Student: The target is the enamine deaminase RidA from Bacteroidota: MEKRVINPWQWQATSAYMQAVEVKQPTATLYCAGQAAIDANGVPSTGDMRAQLRQVLSNVEQVVMAAGYQCRDIVQLRLYTTDTAALFGPEGCFDVFTDWVAVHQIQAAATMVEINFLAYEGLQVEVDAVAVR

The starting antibody Fv is: VH: QVQLQQSGPRLVRPSQTLSLTCAISGDSVSTASKAWNWIRQSPSRGLEWLGYTLYFLKWDNDYAVSVKSRITVNPDTSRNQFTLQLNSVTPEDTALYYCAREFRFGALKYWGQGTLVTVSS VL: QSALTQPASVSGSPGQSITISCTGTSSVVGFLDYVSWYQQHPDKAPKVLLYYANFRMSGVSSRFSGSKSGNTASLTISGLQAEDQADYHCSSFSFDEFLVFGGGTKLTVL

Here is the predicted structure of the unmutated complex.
């Protein structure tokens, strides 16, 4: 398997994502369901955006590892939020995401969108992933 | 809280190398995905972004097109600082030089005190 | 060539609202709200007021607001005060290099 990062420009460098990731001859591809801030017992978080994002990323890790992959195998991430200001504002927690990406050495293409509602009332952030090996 | 303290010579002769240091407290130069920048300011050109050093999986750099052939920005993890080297200076490189750390989306929240560098014989 | 153009100066009287523009080509702004605004008093380093076009930094007065339409970002200062007299700079990402700054705008409070 060959993996190649493509960045034709540099402005995104501090946002912890790649403009493209090309994969040639993978042996397997893992498509993860979106993870919300719900614990292993199915209990939704009552925490703020920071607490929810930490739970979401922990859930992504657990799903990826349960499938026999490592988080560094992730090549695509999509982040869904109901509150962009809680994520990107001066008191926001986007650093939780960028630190997580760096700790796990993830080189992934990414999309972030704001939406009106997640599947469970009170939840504010969700992440899905695609991994390859 | 992040603080940036600059040091370096204030007078440099033409054709020599301008070297400045930015010492960091309250954070690490190796903090992932944060750009450590050099900016200069002159009356004729205003603020000019010069370049950065950045750690994300590896050390990476970007430099302004106008100085790319002459500039190097390096981290020093052992002393928790980063440096600017600008080679082959001319009087047009006379400016007030700042180091700055990015906060989010290119916003430079933390600035050094500034160093006025004069390039003359 | 600055990819971001600001007026060289603007002026207003105390209590008025003023707007400072920052205009670029589509290649500079990108199509995302990555414009930042800085205030700079004499002999001081620039201070970031706004980023992501309209997010206000903590501790910055609500008299400062930002907007973007097409290839123009705007900083609006309402209830103008004498202490607002300063230079104002915009910045954005660029396709060729990480950051570019506008030429700066000197605000005079009359």

Tutor: All structures and changes in binding here are computed predictions, with no measurement to confirm them.

Student: With each chain numbered sequentially, the first step is VH R104Y in CDR-H3. The arginine lies against target Phe88 and hydrogen-bonds to the backbone of Phe88 and Gly89. What does tyrosine do?

Tutor: It is predicted to boost binding, and this design becomes the current lead. VH Tyr104 contacts both target Phe88 and Phe94 and hydrogen-bonds to the Phe94 backbone. An aromatic ring with a polar tip probably suits this patch of phenylalanines and exposed backbone.

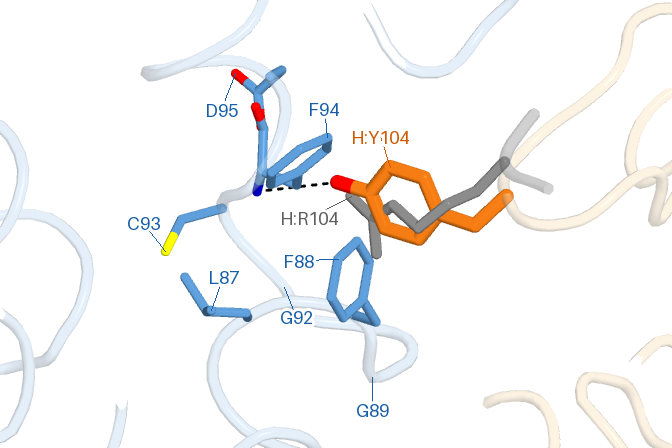
VH R104Y is shown near target Phe88, Gly89 and Phe94, with the old side chain gray, the new one orange and target residues blue. These views use one predicted model apiece and draw its polar contacts as dashes; the description keeps to bonds found in a majority of the models.

Student: Next, VH F105W comes with VL S58Y. In the current lead, the phenylalanine touches target Phe88 and the serine touches target Pro90.

Tutor: The pair is expected to hurt, so it is dropped. Both larger residues keep the same partners, while VL Tyr51 loses contact with target Gly89. The added bulk seems to buy nothing, though neither mutation can be blamed alone.

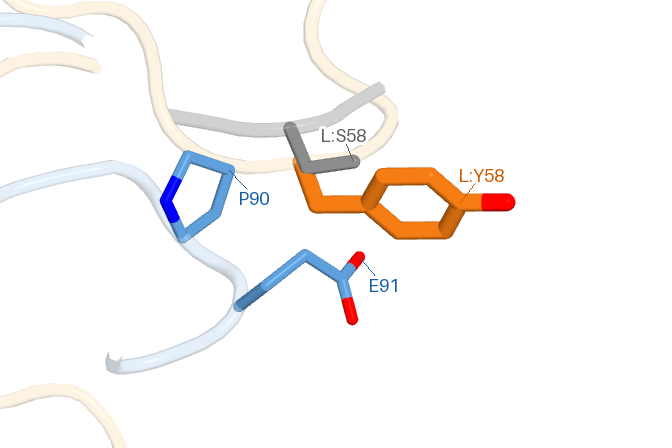
VL S58Y is shown beside target Pro90 and Glu91.

Student: What about VH Y104H with VL Y34W? The VH tyrosine sits against target Phe88 and Phe94, and the VL tyrosine, in CDR-L1, against target Trp11.

Tutor: Together they are predicted to diminish binding. VH His104 still meets target Phe94 but loses Phe88 and the backbone hydrogen bond, and VL Trp34 finds no lasting partner. Either loss could matter, and the current lead stays.

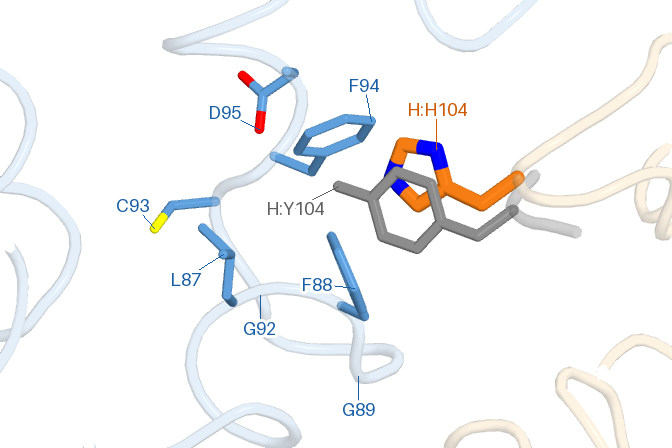
VH Y104H appears with target Phe88, Gly92 and Phe94.

Student: VH L57S shortens a CDR-H2 leucine that rests on target Gln105 and Gln107. Does that matter?

Tutor: Predicted binding is about the same, so the mutation is not adopted here. The serine only grazes target Gln107. Elsewhere VH Lys34 gains a salt bridge to target Asp95, while some packing is lost, including VH Phe56 against target Ala102. Gains and losses may cancel.

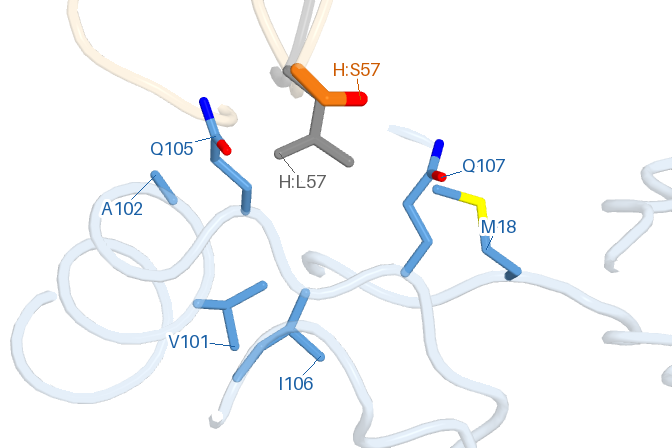
VH L57S is drawn near target Gln105 and Gln107.

Student: Then comes VH A35R in CDR-H1, where the alanine just brushes target Thr14.

Tutor: This is expected to hurt badly and is discarded. The variant cannot be placed on the target with confidence, so there are no new contacts to describe. A long, charged side chain may simply not fit where a methyl group sits.

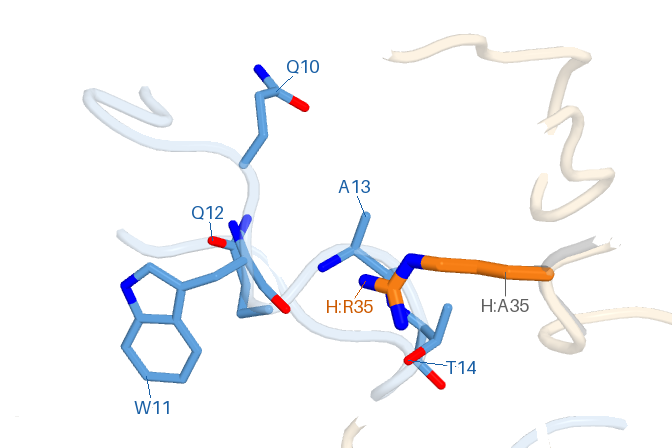
VH A35R is laid onto the earlier design's pose, near target Trp11, Ala13 and Thr14.

Student: How does VH D60E/Y104K fare? The CDR-H2 aspartate has no stable target contact, while the tyrosine engages target Phe88 and Phe94.

Tutor: It is predicted to diminish binding sharply, and the current lead stands. No reliable model of the complex emerges. Trading the ring for a flexible, charged lysine is a plausible cause, but the glutamate's effect cannot be separated out.

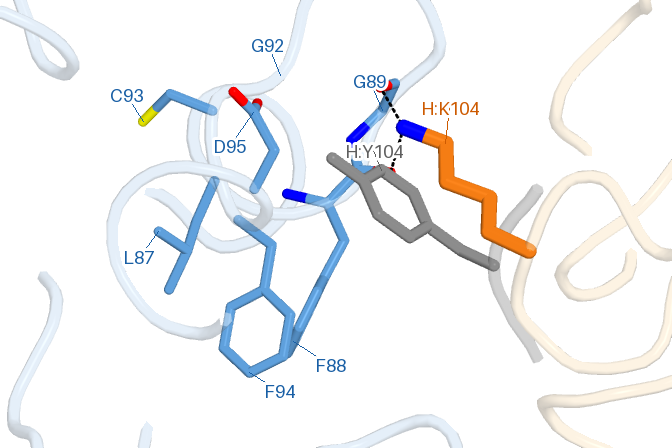
VH Y104K is shown with target Phe88, Phe94 and Asp95.

Student: VH F105I exchanges the CDR-H3 phenylalanine on target Phe88 for another hydrophobic residue. What follows?

Tutor: That single mutation is expected to hurt a great deal, so the phenylalanine stays. How the variant would sit on the target is uncertain. Hydrophobicity alone appears insufficient: a branched isoleucine probably cannot reproduce the fit of a flat phenyl ring.

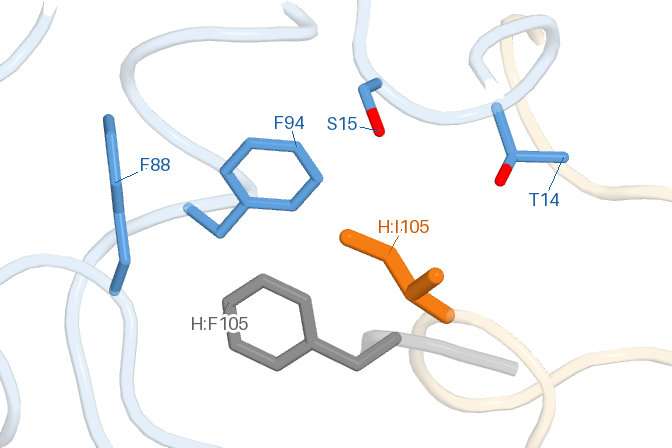
VH F105I appears near target Thr14, Ser15, Phe88 and Phe94.

Student: And VL F95D? In the current lead, this CDR-L3 phenylalanine leans on target Trp11.

Tutor: It is predicted to diminish binding and is left behind. The aspartate makes no persistent contact, and VL Val29 and Tyr34 also let go of target Trp11, although VL Phe31 now reaches it. A carboxylate is likely a poor partner for that broad indole ring.

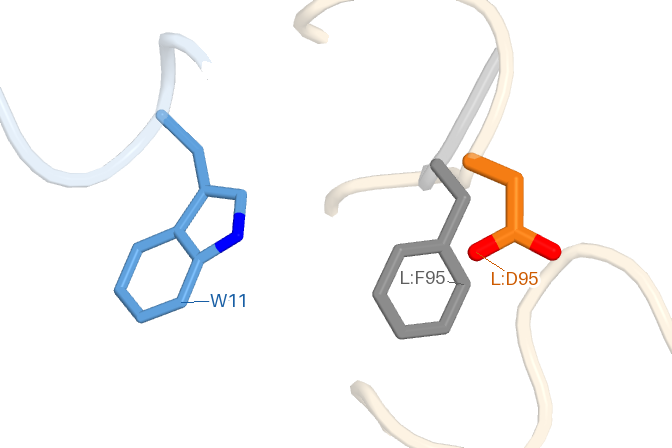
VL F95D is drawn beside target Trp11.

Student: The next step is VH A35P/Y104F. The alanine skims target Thr14, and the tyrosine contacts target Phe88 and Phe94, with a hydrogen bond to the latter's backbone.

Tutor: The combination is expected to hurt severely and is not kept. VH Phe104 retains both aromatic partners but lacks the hydrogen bond. VH Pro35 presses on target Thr14, which VH Leu54 no longer contacts. The missing hydroxyl may be costly, or proline may distort CDR-H1; this step cannot distinguish the two.

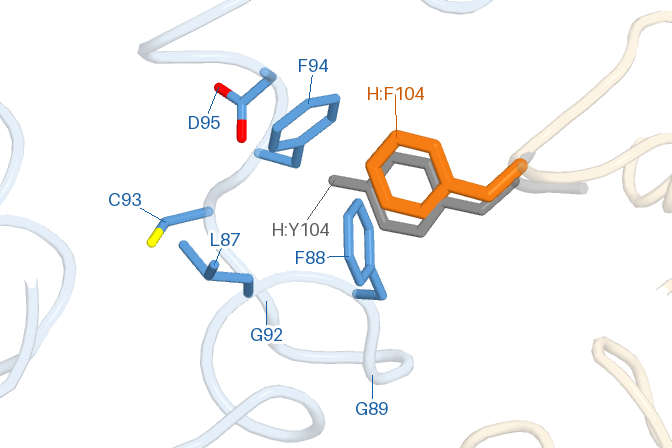
VH Y104F is shown among target Phe88, Gly92, Phe94 and Asp95.

Student: What happens with VH L57S/D60Q? The leucine lies on target Gln105 and Gln107, and the aspartate has no regular partner on the target.

Tutor: This pair is predicted to boost binding, and both mutations join R104Y in the current lead. VH Ser57 contacts target Gln107, and VH Gln60 lightly touches target Gln10 and Ala13. VH Phe56 also gains target Tyr17, while VH Tyr104 adds packing and a backbone hydrogen bond at target Gly92. Since L57S alone changes little, the gain probably comes from D60Q or from the two acting together.

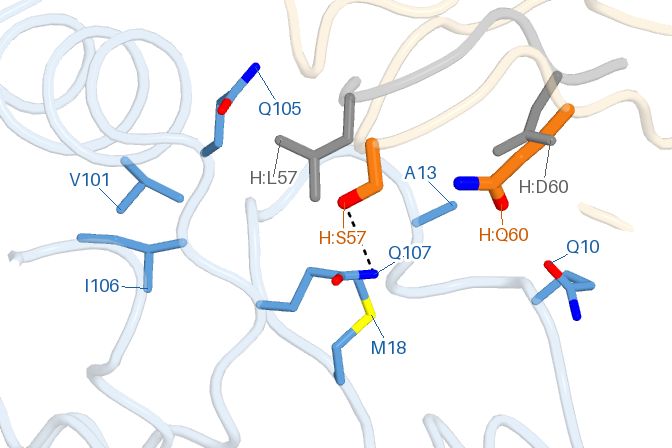
VH L57S/D60Q appears with target Gln10, Ala13, Gln105 and Gln107.

Student: Now VH A32S is paired with VL F55L. The CDR-H1 alanine grazes target Ala102, and the CDR-L2 phenylalanine covers target Thr84, Ala85 and Phe88.

Tutor: These are expected to help, and both are carried forward. VH Ser32 still only grazes target Ala102. VL Leu55 keeps target Ala85 and Phe88, and VL Tyr52 regains a contact with Phe88. The smaller leucine might let its loop settle against that helix, but neither mutation is tested alone.

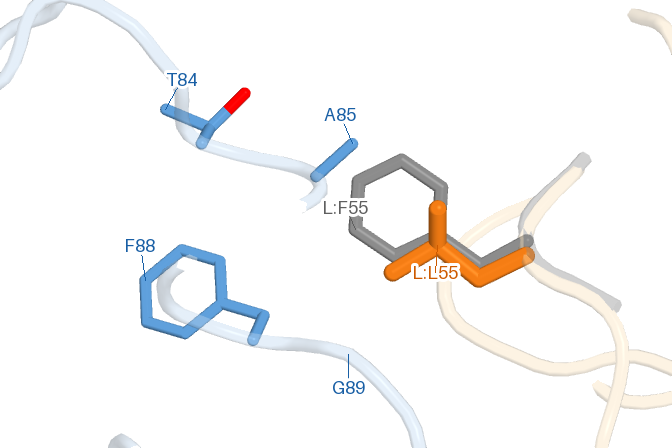
VL F55L is drawn near target Thr84, Ala85 and Phe88.

Student: VH Q60L replaces the glutamine that brushes target Gln10 and Ala13. What does leucine do there?

Tutor: It leaves predicted binding essentially unchanged, so glutamine remains. Leucine makes the same faint contacts, and VH Phe56 loses target Val101. Because two quite different neutral residues do similarly, the earlier gain may owe more to removing aspartate's charge than to anything specific to glutamine.

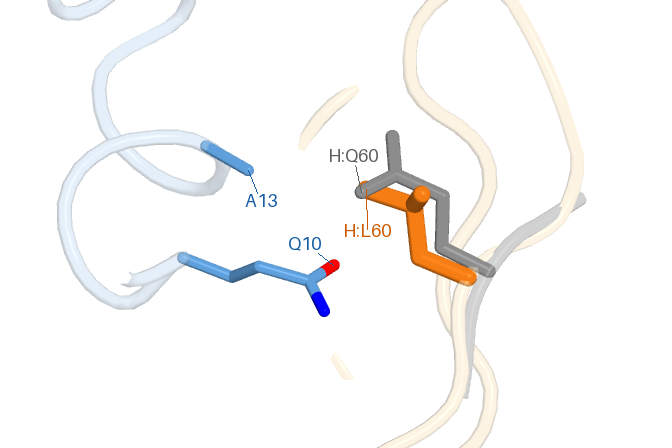
VH Q60L is shown beside target Gln10 and Ala13.

Student: Suppose two phenylalanines each gain a hydroxyl, through VH F103Y and VL F31Y. The first sits on target Pro90, the second on target Trp11.

Tutor: That is predicted to diminish binding greatly, and neither is retained. VH Tyr103 keeps target Pro90 and adds a hydrogen bond to the Gly89 backbone, but VL Tyr31 loses its hold on target Trp11. The current lead's salt bridge from VH Lys34 to target Asp95 also disappears, as does some VH Phe56 packing. New hydrogen bonds apparently do not make up for the disruption elsewhere.

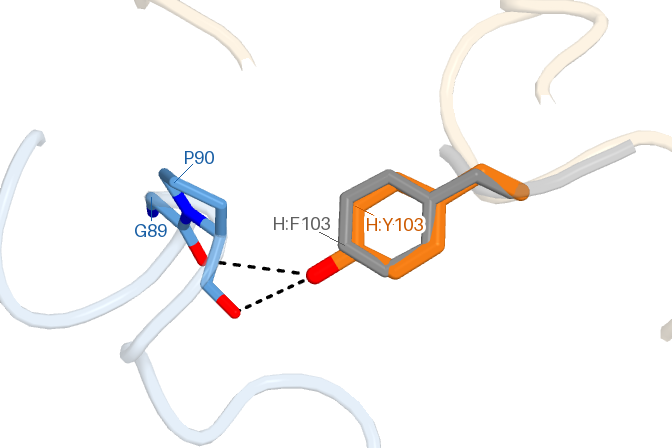
VH F103Y appears next to target Gly89 and Pro90.

Student: What of VH F56I with VL F93V? The CDR-H2 phenylalanine spans target Ala13, Ala16, Tyr17, Met18 and Val101, and the CDR-L3 one meets target Trp11.

Tutor: They are expected to hurt heavily, so the current lead holds. VH Ile56 reaches only target Met18. VL Val93 still touches target Trp11, but VL Phe98 no longer does. The smaller side chains probably leave hydrophobic surface uncovered, with each one's share unknown.

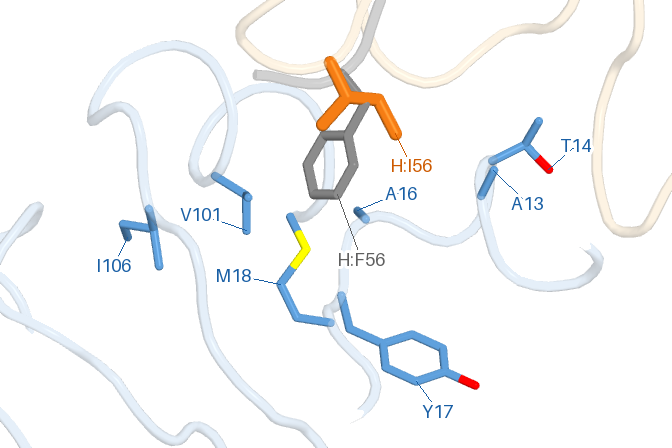
VH F56I is drawn with target Ala13, Ala16, Tyr17, Met18 and Val101.

Student: VH S57L restores the leucine, alongside VL S58G. The VH serine now only skims target Met18 and Gln107, and the VL serine just reaches target Pro90.

Tutor: The pair is expected neither to help nor to hurt appreciably, and both serines stay. VH Leu57 again rests on target Gln105 and Gln107, while VL Gly58 remains marginal. VH Phe56 loses target Ala13 and Tyr17, which may offset the leucine's packing. Both positions seem fairly tolerant of these swaps.

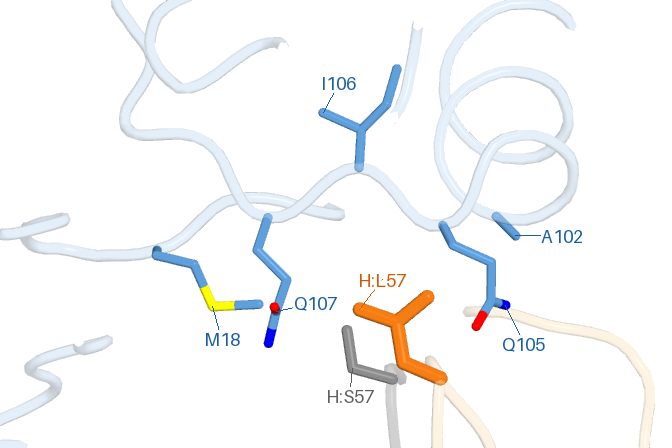
VH S57L is shown near target Met18, Gln105 and Gln107.

Student: And VH F103L/F105Y? These CDR-H3 phenylalanines contact target Pro90 and Phe88, respectively.

Tutor: This step is predicted to diminish binding steeply and is set aside. Without a dependable bound structure, contacts cannot explain it. It does fit the poor showing of the other replacements at VH Phe105, though losing the ring at VH Phe103 could also be responsible.

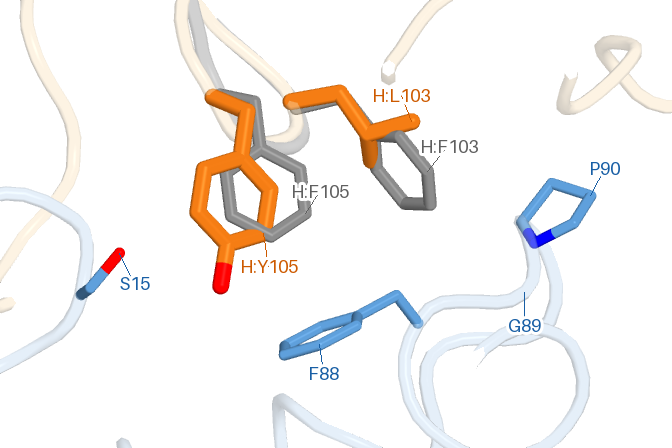
VH F103L/F105Y appears with target Ser15, Phe88, Gly89 and Pro90.

Student: Which design comes out best overall?

Tutor: The one carrying VH A32S/L57S/D60Q/R104Y and VL F55L. Its interface is modelled with confidence, and it is predicted to bind far better than the start: VH: QVQLQQSGPRLVRPSQTLSLTCAISGDSVSTSSKAWNWIRQSPSRGLEWLGYTLYFSKWQNDYAVSVKSRITVNPDTSRNQFTLQLNSVTPEDTALYYCAREFYFGALKYWGQGTLVTVSS VL: QSALTQPASVSGSPGQSITISCTGTSSVVGFLDYVSWYQQHPDKAPKVLLYYANLRMSGVSSRFSGSKSGNTASLTISGLQAEDQADYHCSSFSFDEFLVFGGGTKLTVL

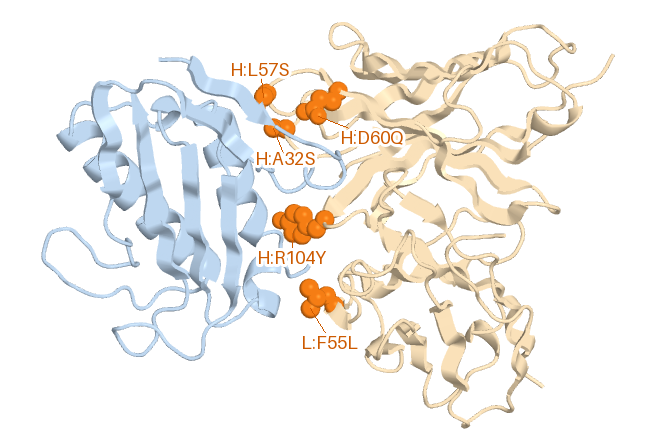
The whole final complex is shown with the target pale blue, the binder pale orange and the side chains that differ from the start as orange spheres.

Student: So what does this target want from a binder?

Tutor: The predictions favor aromatic packing supported by well-placed polar groups. At VH 104 they favor tyrosine, which lies against target Phe88 and Phe94 and hydrogen-bonds to the backbone of Gly92, Phe94 and Asp95. Phenylalanine is preferred at VH 105, joining VL Tyr52 and Leu55 around target Phe88, while VH Phe103 covers target Pro90.

On the target's N-terminal loop, they favor hydrophobic rings: VL Phe31, Phe93 and Phe98 around target Trp11, and VH Phe56 across target Ala13, Ala16, Tyr17 and Met18. VL Phe95 is also worth keeping. VH Glu102 hydrogen-bonds to target Thr14 and VH Lys34 pairs with target Asp95, though no mutation tests either. A neutral residue seems preferable at VH 60, and VH 57 accepts serine or leucine.

The predictions argue against arginine at VH 35, isoleucine at VH 105 and aspartate at VL 95. Less certainly, because those mutations come in pairs, they also discourage shrinking, enlarging or adding hydroxyls to the central phenylalanines.